A leucine near the end of a helix, neighbored by arginines and other nonpolar side chains, marked the site studied on an HTH iclR-type domain-containing protein from Cupriavidus. The binder was a 117-residue nanobody. All structures, and every verdict on whether binding rose, fell or held, came from computation rather than measurement.

Target sequence: MCTPNPILPTGSPLRMPAKPSTPNGVQSLTRAFALLELLAEHHETGLTLQDLAIKAGIDRTTAHRMARFLEAAGYIEREPASKRLHLGTTAMSLGLRAMNRPPPGSVLVTRMKALARLTGDAVFLIVRIGDHGHCLHTEEGSHRIKSFHMLTGSSRLLGQGTGSMALLARLGNDAVRAHYERHRAEYEAGGLSLMKLMRGVERCRACGYALAGADGVAGVGYALPMAMHAEAAISIVSAASRMPVARRHEMGQIIGGMFAGD

Starting nanobody: EVQLVESGGGLVQPGGSLRLSCAASGGTSDDSLTGWFRQAPGKEREFVAAIFSIDGATAYADSVKGRFTISADNSKNTAYLQMNSLKPEDTAVYYCAKITRYFNYDWGQGTLVTVSS

Modelled complex:
Amino acid sequence: MCTPNPILPTGSPLRMPAKPSTPNGVQSLTRAFALLELLAEHHETGLTLQDLAIKAGIDRTTAHRMARFLEAAGYIEREPASKRLHLGTTAMSLGLRAMNRPPPGSVLVTRMKALARLTGDAVFLIVRIGDHGHCLHTEEGSHRIKSFHMLTGSSRLLGQGTGSMALLARLGNDAVRAHYERHRAEYEAGGLSLMKLMRGVERCRACGYALAGADGVAGVGYALPMAMHAEAAISIVSAASRMPVARRHEMGQIIGGMFAGD
Amino acid sequence: EVQLVESGGGLVQPGGSLRLSCAASGGTSDDSLTGWFRQAPGKEREFVAAIFSIDGATAYADSVKGRFTISADNSKNTAYLQMNSLKPEDTAVYYCAKITRYFNYDWGQGTLVTVSS
Repeated sequence: MCTPNPILPTGSPLRMPAKPSTPNGVQSLTRAFALLELLAEHHETGLTLQDLAIKAGIDRTTAHRMARFLEAAGYIEREPASKRLHLGTTAMSLGLRAMNRPPPGSVLVTRMKALARLTGDAVFLIVRIGDHGHCLHTEEGSHRIKSFHMLTGSSRLLGQGTGSMALLARLGNDAVRAHYERHRAEYEAGGLSLMKLMRGVERCRACGYALAGADGVAGVGYALPMAMHAEAAISIVSAASRMPVARRHEMGQIIGGMFAGD
Repeated sequence: EVQLVESGGGLVQPGGSLRLSCAASGGTSDDSLTGWFRQAPGKEREFVAAIFSIDGATAYADSVKGRFTISADNSKNTAYLQMNSLKPEDTAVYYCAKITRYFNYDWGQGTLVTVSS
């Protein structure tokens, strides 16, 4: 069982970024990135132009013109039969080039590989982008969880994963509540109340790591030191039967030491 | 199967120091974590410290941070726990463990540490 630590002034929770101001005079760029983000969220199935316009909150004529520009630039591809739009090859190239300078250093990846071998469990690198945690790197373990899939490139709300929860716990309580309110419908659809989210945040702050379990899986999440990686966390996911609560706490303490930089 | 032998336990006054040793023989030479755990009478076993063999990364329970230091001498296949500023609540049987593939523990026999005036 985790022994509560007093909150000491050795470091402050990361403040939530101020609400992004809409830049005047660059609204077309804001809209174009919003279209790309929507397509990223629905890349596997794709979106029709109508779906894209509705979800982006822009008129159909503007969406059509922007989509055709992005398609010509290779950021969007249209599937001929379904007419559905997907991310294009230029977007894929951009992401692959960005990964030539990944946020984790070589020591971090080496430790992730060692941890996956040691535990047999999958180990994930989660990076915060806005209200979501994005999986940028995965080390597979020898134990495969048939009911669980997490692909590199996938994302979830900060409160919906253990690495993401560890990042959320860095924010102050008002920022966490505001985050929940922006996404209340999605959280409630997943069975997560504000009270449960706040309890998870408080537990993570007290222990130094996040714990979670659902649908036969269990996870431990640890936010990396700010000096090493801006808003990144490690997440380990295992079958719940192999990670009872006491083992989760032991694992969290060991992982915290391995990734604290000592 | 790895065999672990702890030594260095004993009786010490509050504020004193002890150094525990854990010598390993047999078993695997692969990546592993070597850890120290302790169990006080009537309580569950608790984690104390661990060291990762490949790069020397360490982890500590909050109750011992700043007072205990784990280290390893790979040439002797031995891990050490330096315990300083000992308190009566540190009284326990201290176990060395290797945490191996599939999160299995190989345990030593334990060494008693008593902190009493």

Numbering ran sequentially along each chain, without an antibody scheme. Initially, the binder's Leu33, Phe47, Phe52 and Phe103 lay against the helical surface around target Leu118, Met251, Ile254 and Met258. Its Asp31, Asp55 and Arg45 formed salt bridges with target Arg117, Arg111 and Glu250, respectively. All mutations were in the binder.

## Mutant 1

Leu33 to Ile altered a CDR1 residue that rested on target Leu118 and Ile254. The predicted grip tightened greatly, and this became the working design. Ile33 kept both contacts and added target Met258, while the binder's Phe103 reached target Ile255. Branching nearer the backbone probably fitted this nonpolar patch better.

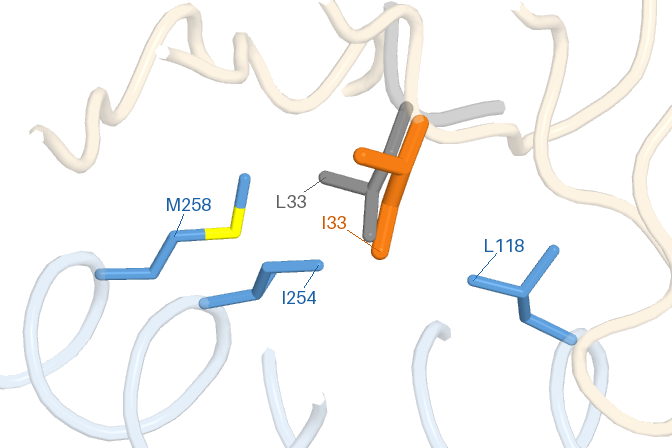
Leu33 to Ile beside target Leu118, Ile254 and Met258, with the old side chain gray, the new one orange and target residues blue. In every panel, a dashed line is a polar contact in that particular model; the text counts only contacts that most of the models share.

## Mutant 2

Ile99 to Leu changed a CDR3 residue that only grazed target Leu118 and Ile254. The variant was predicted to be a much weaker binder than the working design and was dropped. No reliable complex emerged. Such slight contacts did not explain the loss, although isoleucine may have supported the loop's shape.

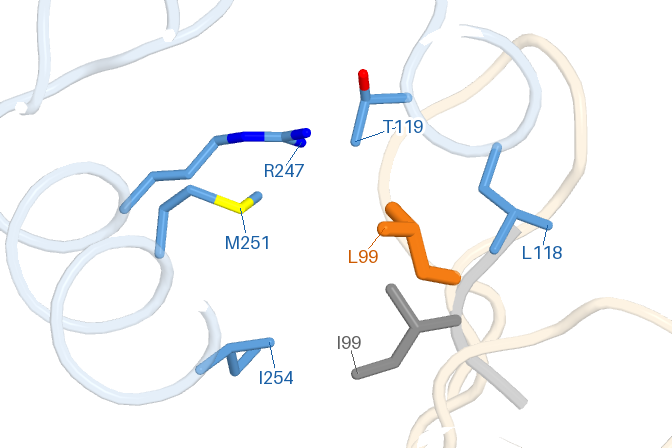
Ile99 to Leu, with target Leu118, Met251 and Ile254.

## Mutant 3

Thr58 to Gln in CDR2 accompanied Arg101 to Asp and Tyr105 to Lys in CDR3. Thr58 had brushed target Gly257 and Met258, Arg101 had skimmed target Leu118 and Ser142, and Tyr105 had hydrogen-bonded to target Glu250. Together they made predicted binding stronger, and all were kept. Lys105 formed a salt bridge with Glu250, Asp101 lightly met target Arg117 and Leu118, and Gln58 stayed peripheral. Better charge matching plausibly helped, though no mutation could be credited alone.

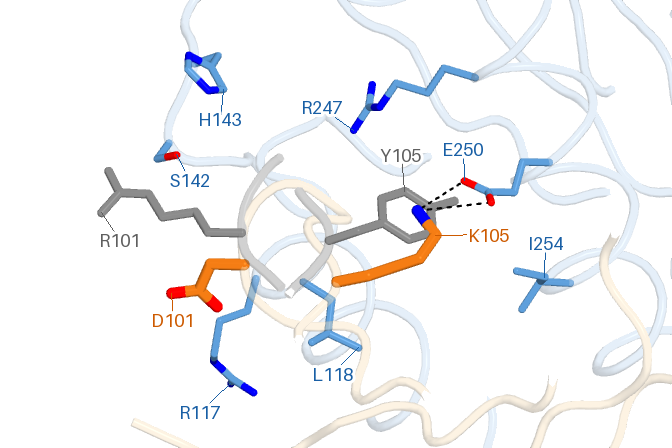
Tyr105 to Lys and Arg101 to Asp, with target Arg117, Leu118 and Glu250.

## Mutant 4

Thr100 to Gly and Tyr102 to Gly removed side chains from CDR3. Thr100 had barely reached target Leu118, whereas Tyr102 had lain against target Gly120 and His143 and hydrogen-bonded to Ser142 and the Leu118 backbone. The modelled hold was stronger, and both mutations entered the working design.

The Gly102 backbone now hydrogen-bonded to target Thr119 and Arg247. The binder's Asp101 gained a backbone bond to target Leu118, a hydrogen bond to His143 and a salt bridge with Arg242. Small, flexible glycines probably let the loop settle into this arrangement.

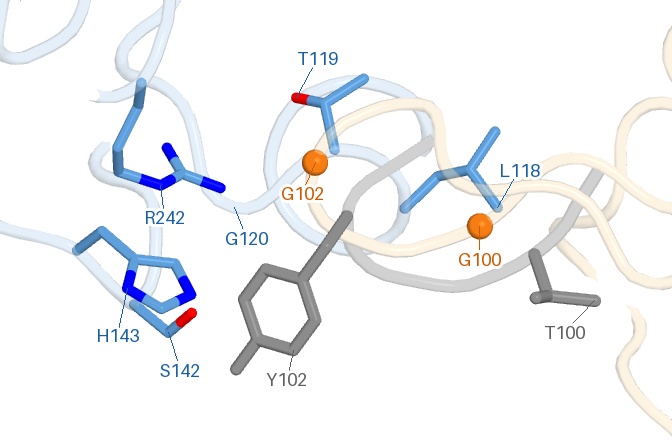
Tyr102 to Gly and Thr100 to Gly, with target Leu118, Thr119, His143 and Arg242.

## Mutant 5

Ala57 to Trp enlarged a CDR2 residue that sat against target Met258. Predicted affinity stood far below that of the working design, so alanine stayed. Trp57 additionally reached target Arg111 and Phe259, but the binder's Ala59 left target Ile254 and its Asp101 lost the bridge to target Arg242. The bulky ring may have disturbed the binder's seating.

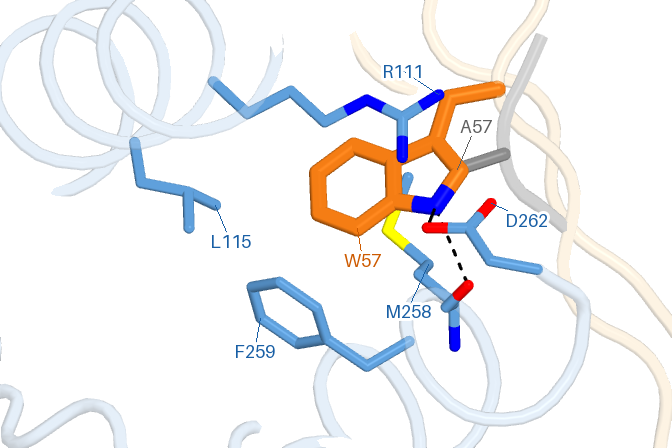
Ala57 to Trp, with target Arg111, Met258 and Phe259.

## Mutant 6

Phe52 to Ser in CDR2 was paired with Asp101 to Val. Phe52 had covered target Arg111, Ala114, Leu115 and Met258, and Asp101 had bonded to target Leu118, His143 and Arg242. The computed grip loosened sharply, and the pair was discarded. The binder shifted, and neither new residue held a stable contact. Lost aromatic packing, lost polar bonds or both could have been responsible.

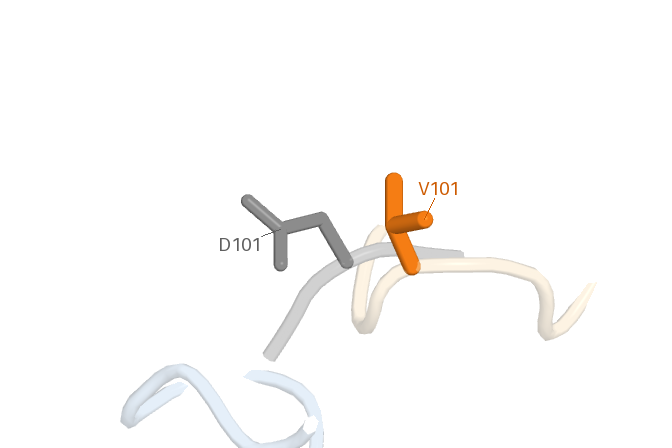
Asp101 to Val, with the old binder laid onto the new pose and no target residue close enough to draw.

## Mutant 7

Phe103 to Trp expanded the CDR3 ring lodged against target Thr119, Arg247, Glu250, Met251, Ile254 and Ile255. In predicted binding, the variant was about the same as the working design, which was retained. Trp103 preserved most of this packing and hydrogen-bonded to Glu250 and the target's Leu118 backbone, but the binder's Asp101 lost its bonds to target Leu118 and His143. Gains and losses apparently balanced.

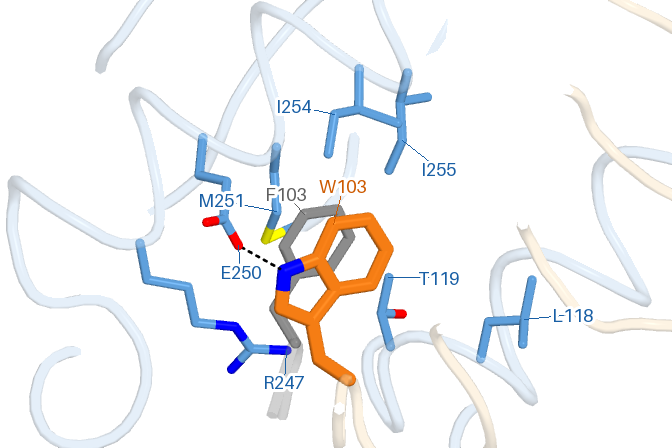
Phe103 to Trp, with target Glu250, Met251, Ile254 and Ile255.

## Mutant 8

Ser32 to Ala in CDR1 joined Asp101 to Leu and Gly102 to Lys. Ser32 had grazed target Leu118, while Asp101 and Gly102 had bonded to target Leu118, Thr119, His143, Arg242 and Arg247. The combination made predicted binding much weaker and was rejected. No dependable pose was found. Removing an acid and adding a base near target arginines may have been unfavorable.

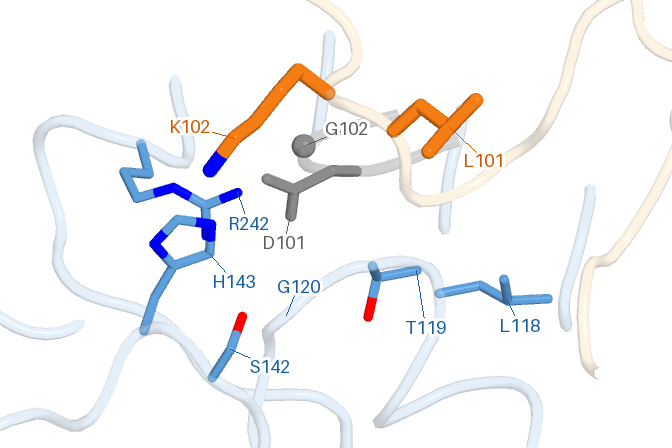
Asp101 to Leu and Gly102 to Lys, with target Thr119, His143 and Arg242.

## Mutant 9

Ile33 to Lys and Gly102 to Thr replaced, respectively, a contact with target Leu118 and Met258 and a backbone partner of target Thr119 and Arg247. The predicted hold was far weaker, and neither was kept. The binder could not be placed with confidence. A charge on the nonpolar patch, or a branched residue in the closely fitted loop, could account for this.

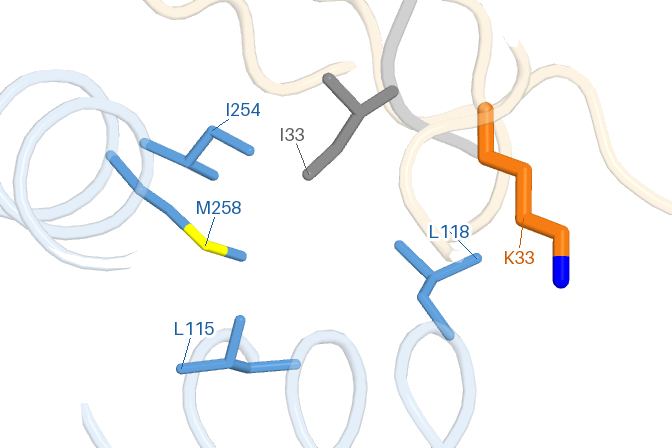
Ile33 to Lys, with target Leu115, Leu118, Ile254 and Met258.

## Mutant 10

Ile99 to Met came with Asp101 to Ser. Ile99 had lightly touched target Leu118 and Ile254, and Asp101 had engaged target Leu118, His143 and Arg242. Computed affinity stood well below that of the working design, which remained in place. The pose was uncertain. As mutant 2 suggested, replacing Ile99 might have sufficed, but the acid was also gone.

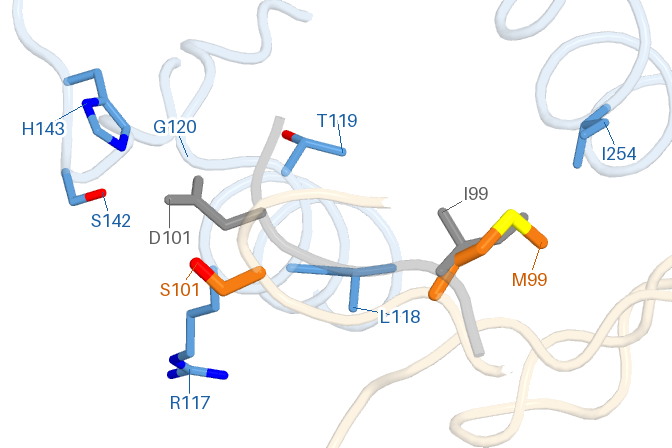
Asp101 to Ser and Ile99 to Met laid onto the earlier design's pose, with target Leu118, His143 and Ile254.

## Mutant 11

Ala50 to Glu in CDR2 was combined with Phe103 to Leu. Ala50 had skimmed target Ile254 and Met258, and Phe103 had packed around target Met251 and Ile255. The modelled grip loosened greatly, and the mutant was set aside. No convincing complex formed. An acid beside nonpolar residues and the missing ring were both plausible causes.

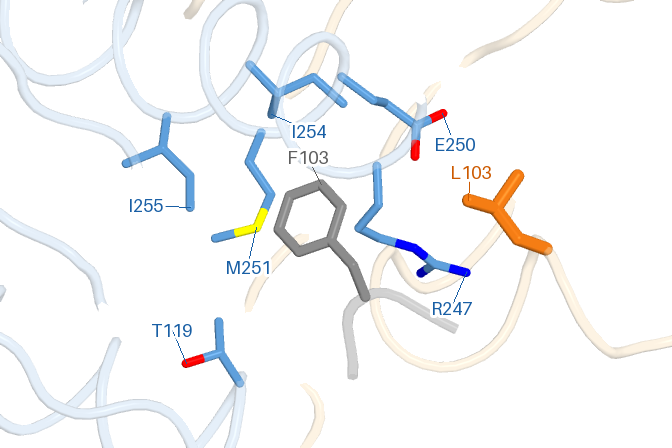
Phe103 to Leu laid onto the earlier design's pose, with target Met251, Ile254 and Ile255.

## Mutant 12

Gln58 to Thr restored the starting residue where glutamine only brushed target Gly257 and Met258. The variant was essentially no different from the working design in predicted binding, and Gln58 was retained. Thr58 made the same faint contacts, suggesting that mutant 3 had gained through its CDR3 mutations.

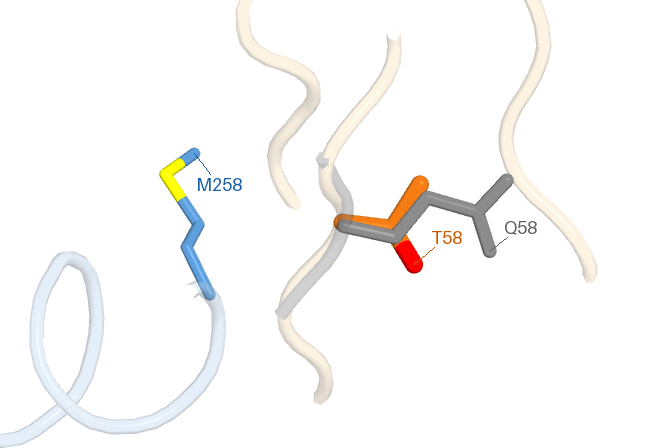
Gln58 to Thr, with target Met258.

## Mutant 13

Ile51 to Ser altered a CDR2 residue that scarcely met target Met258, while Phe103 to Val shrank the side chain on target Met251, Ile254 and Ile255. The pair made computed binding much weaker and was not adopted. No trustworthy pose resulted. Valine may have underfilled the patch, or serine may have unsettled CDR2.

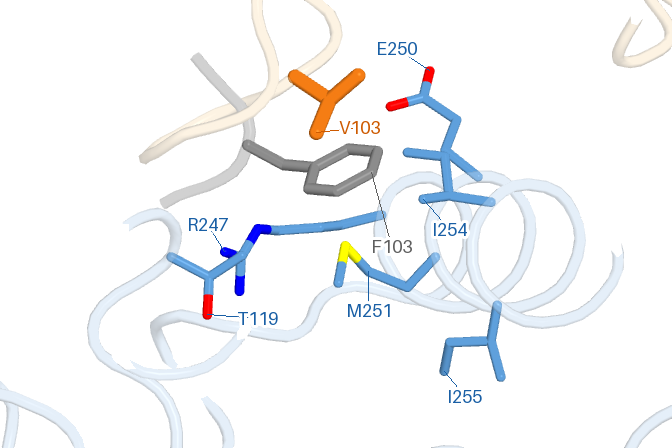
Phe103 to Val, with target Met251, Ile254 and Ile255.

## Mutant 14

Asp101 to Glu lengthened the acid that bonded to target Leu118, His143 and Arg242. The predicted hold was about unchanged, and aspartate stayed. Glu101 preserved the bonds to the Leu118 backbone and His143 but not the Arg242 salt bridge, which therefore seemed dispensable.

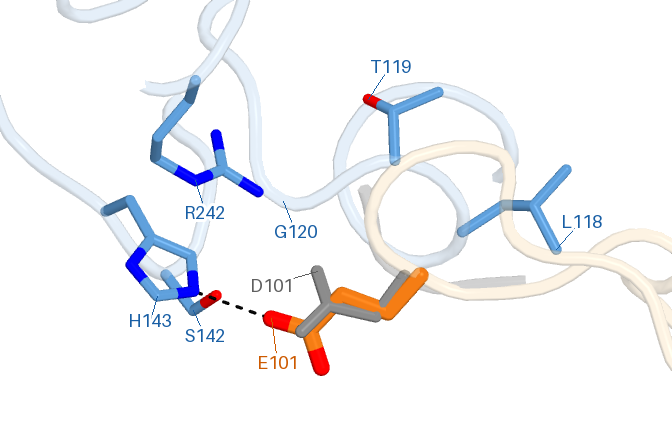
Asp101 to Glu, with target Leu118, His143 and Arg242.

## Mutant 15

Ile51 to Phe, Phe52 to Tyr and Asp101 to Ser were made together. Ile51 had grazed target Met258, Phe52 had packed around target Ala114 and Leu115, and Asp101 had bonded to target Leu118, His143 and Arg242. Expected affinity stood far below that of the working design, and none was kept. Without a credible pose, crowding in CDR2 could not be separated from loss of the acid.

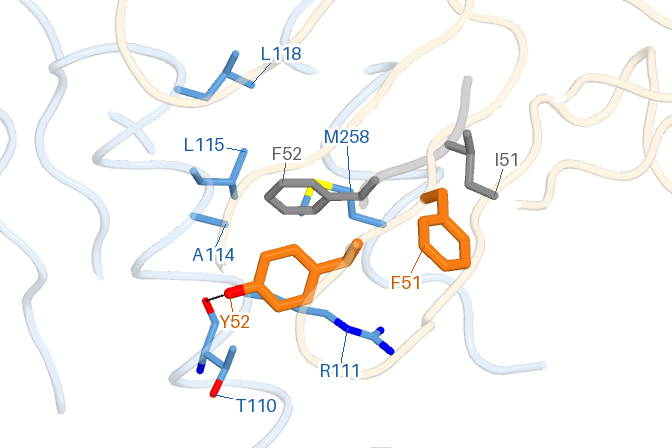
Phe52 to Tyr and Ile51 to Phe, with target Ala114, Leu115 and Met258.

## Mutant 16

Asn104 to Tyr changed a CDR3 residue with no lasting target contact. The predicted grip loosened sharply, and asparagine was retained. Tyr104 also found no steady partner, while the binder's Gly102, Phe103 and Lys105 lost their contacts with target Thr119, Ile255 and Glu250, respectively. The ring probably acted indirectly by distorting the loop.

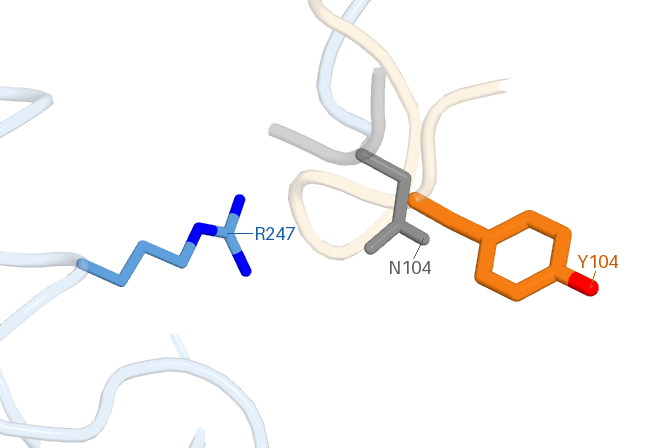
Asn104 to Tyr, with target Arg247.

## Final design and target preferences

Mutant 4 was the best overall, with a confidently modelled interface and far stronger predicted binding than the start. It carried Leu33 to Ile, Thr58 to Gln, Thr100 to Gly, Arg101 to Asp, Tyr102 to Gly and Tyr105 to Lys.

Final sequence: EVQLVESGGGLVQPGGSLRLSCAASGGTSDDSITGWFRQAPGKEREFVAAIFSIDGAQAYADSVKGRFTISADNSKNTAYLQMNSLKPEDTAVYYCAKIGDGFNKDWGQGTLVTVSS

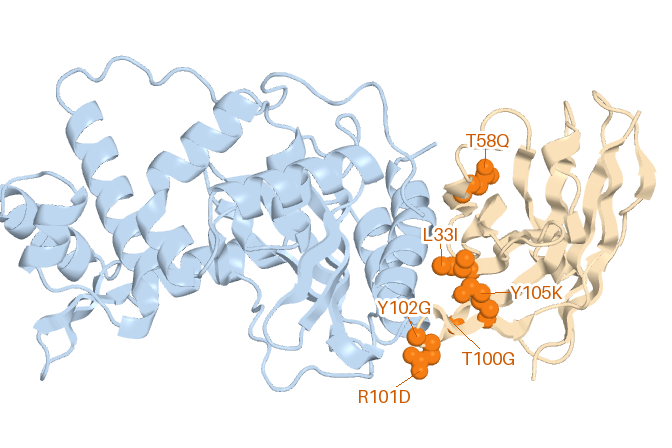
The whole final complex, with the target pale blue, the binder pale orange and side chains that differ from the start as orange spheres.

The predictions favored a nonpolar center, with the binder's Ile33 on target Leu118 and Met258, its Phe52 beside target Leu115, and Phe or Trp at 103 over target Met251, Ile254 and Ile255. Around it, they favored glycines at binder positions 100 and 102, Asp or Glu at 101 toward target His143, and Lys105 opposite target Glu250. The binder's Asp31 and Asp55 paired with target Arg117 and Arg111 but were never varied, while its position 58 accepted Thr or Gln.

The predictions disfavored tryptophan at binder position 57, leucine at 99 and tyrosine at 104, although the last two positions hardly touched the target. More tentatively, since the mutations came in combinations, they argued against charges on the nonpolar patch, smaller residues at 52 or 103, and removal of the acid at 101.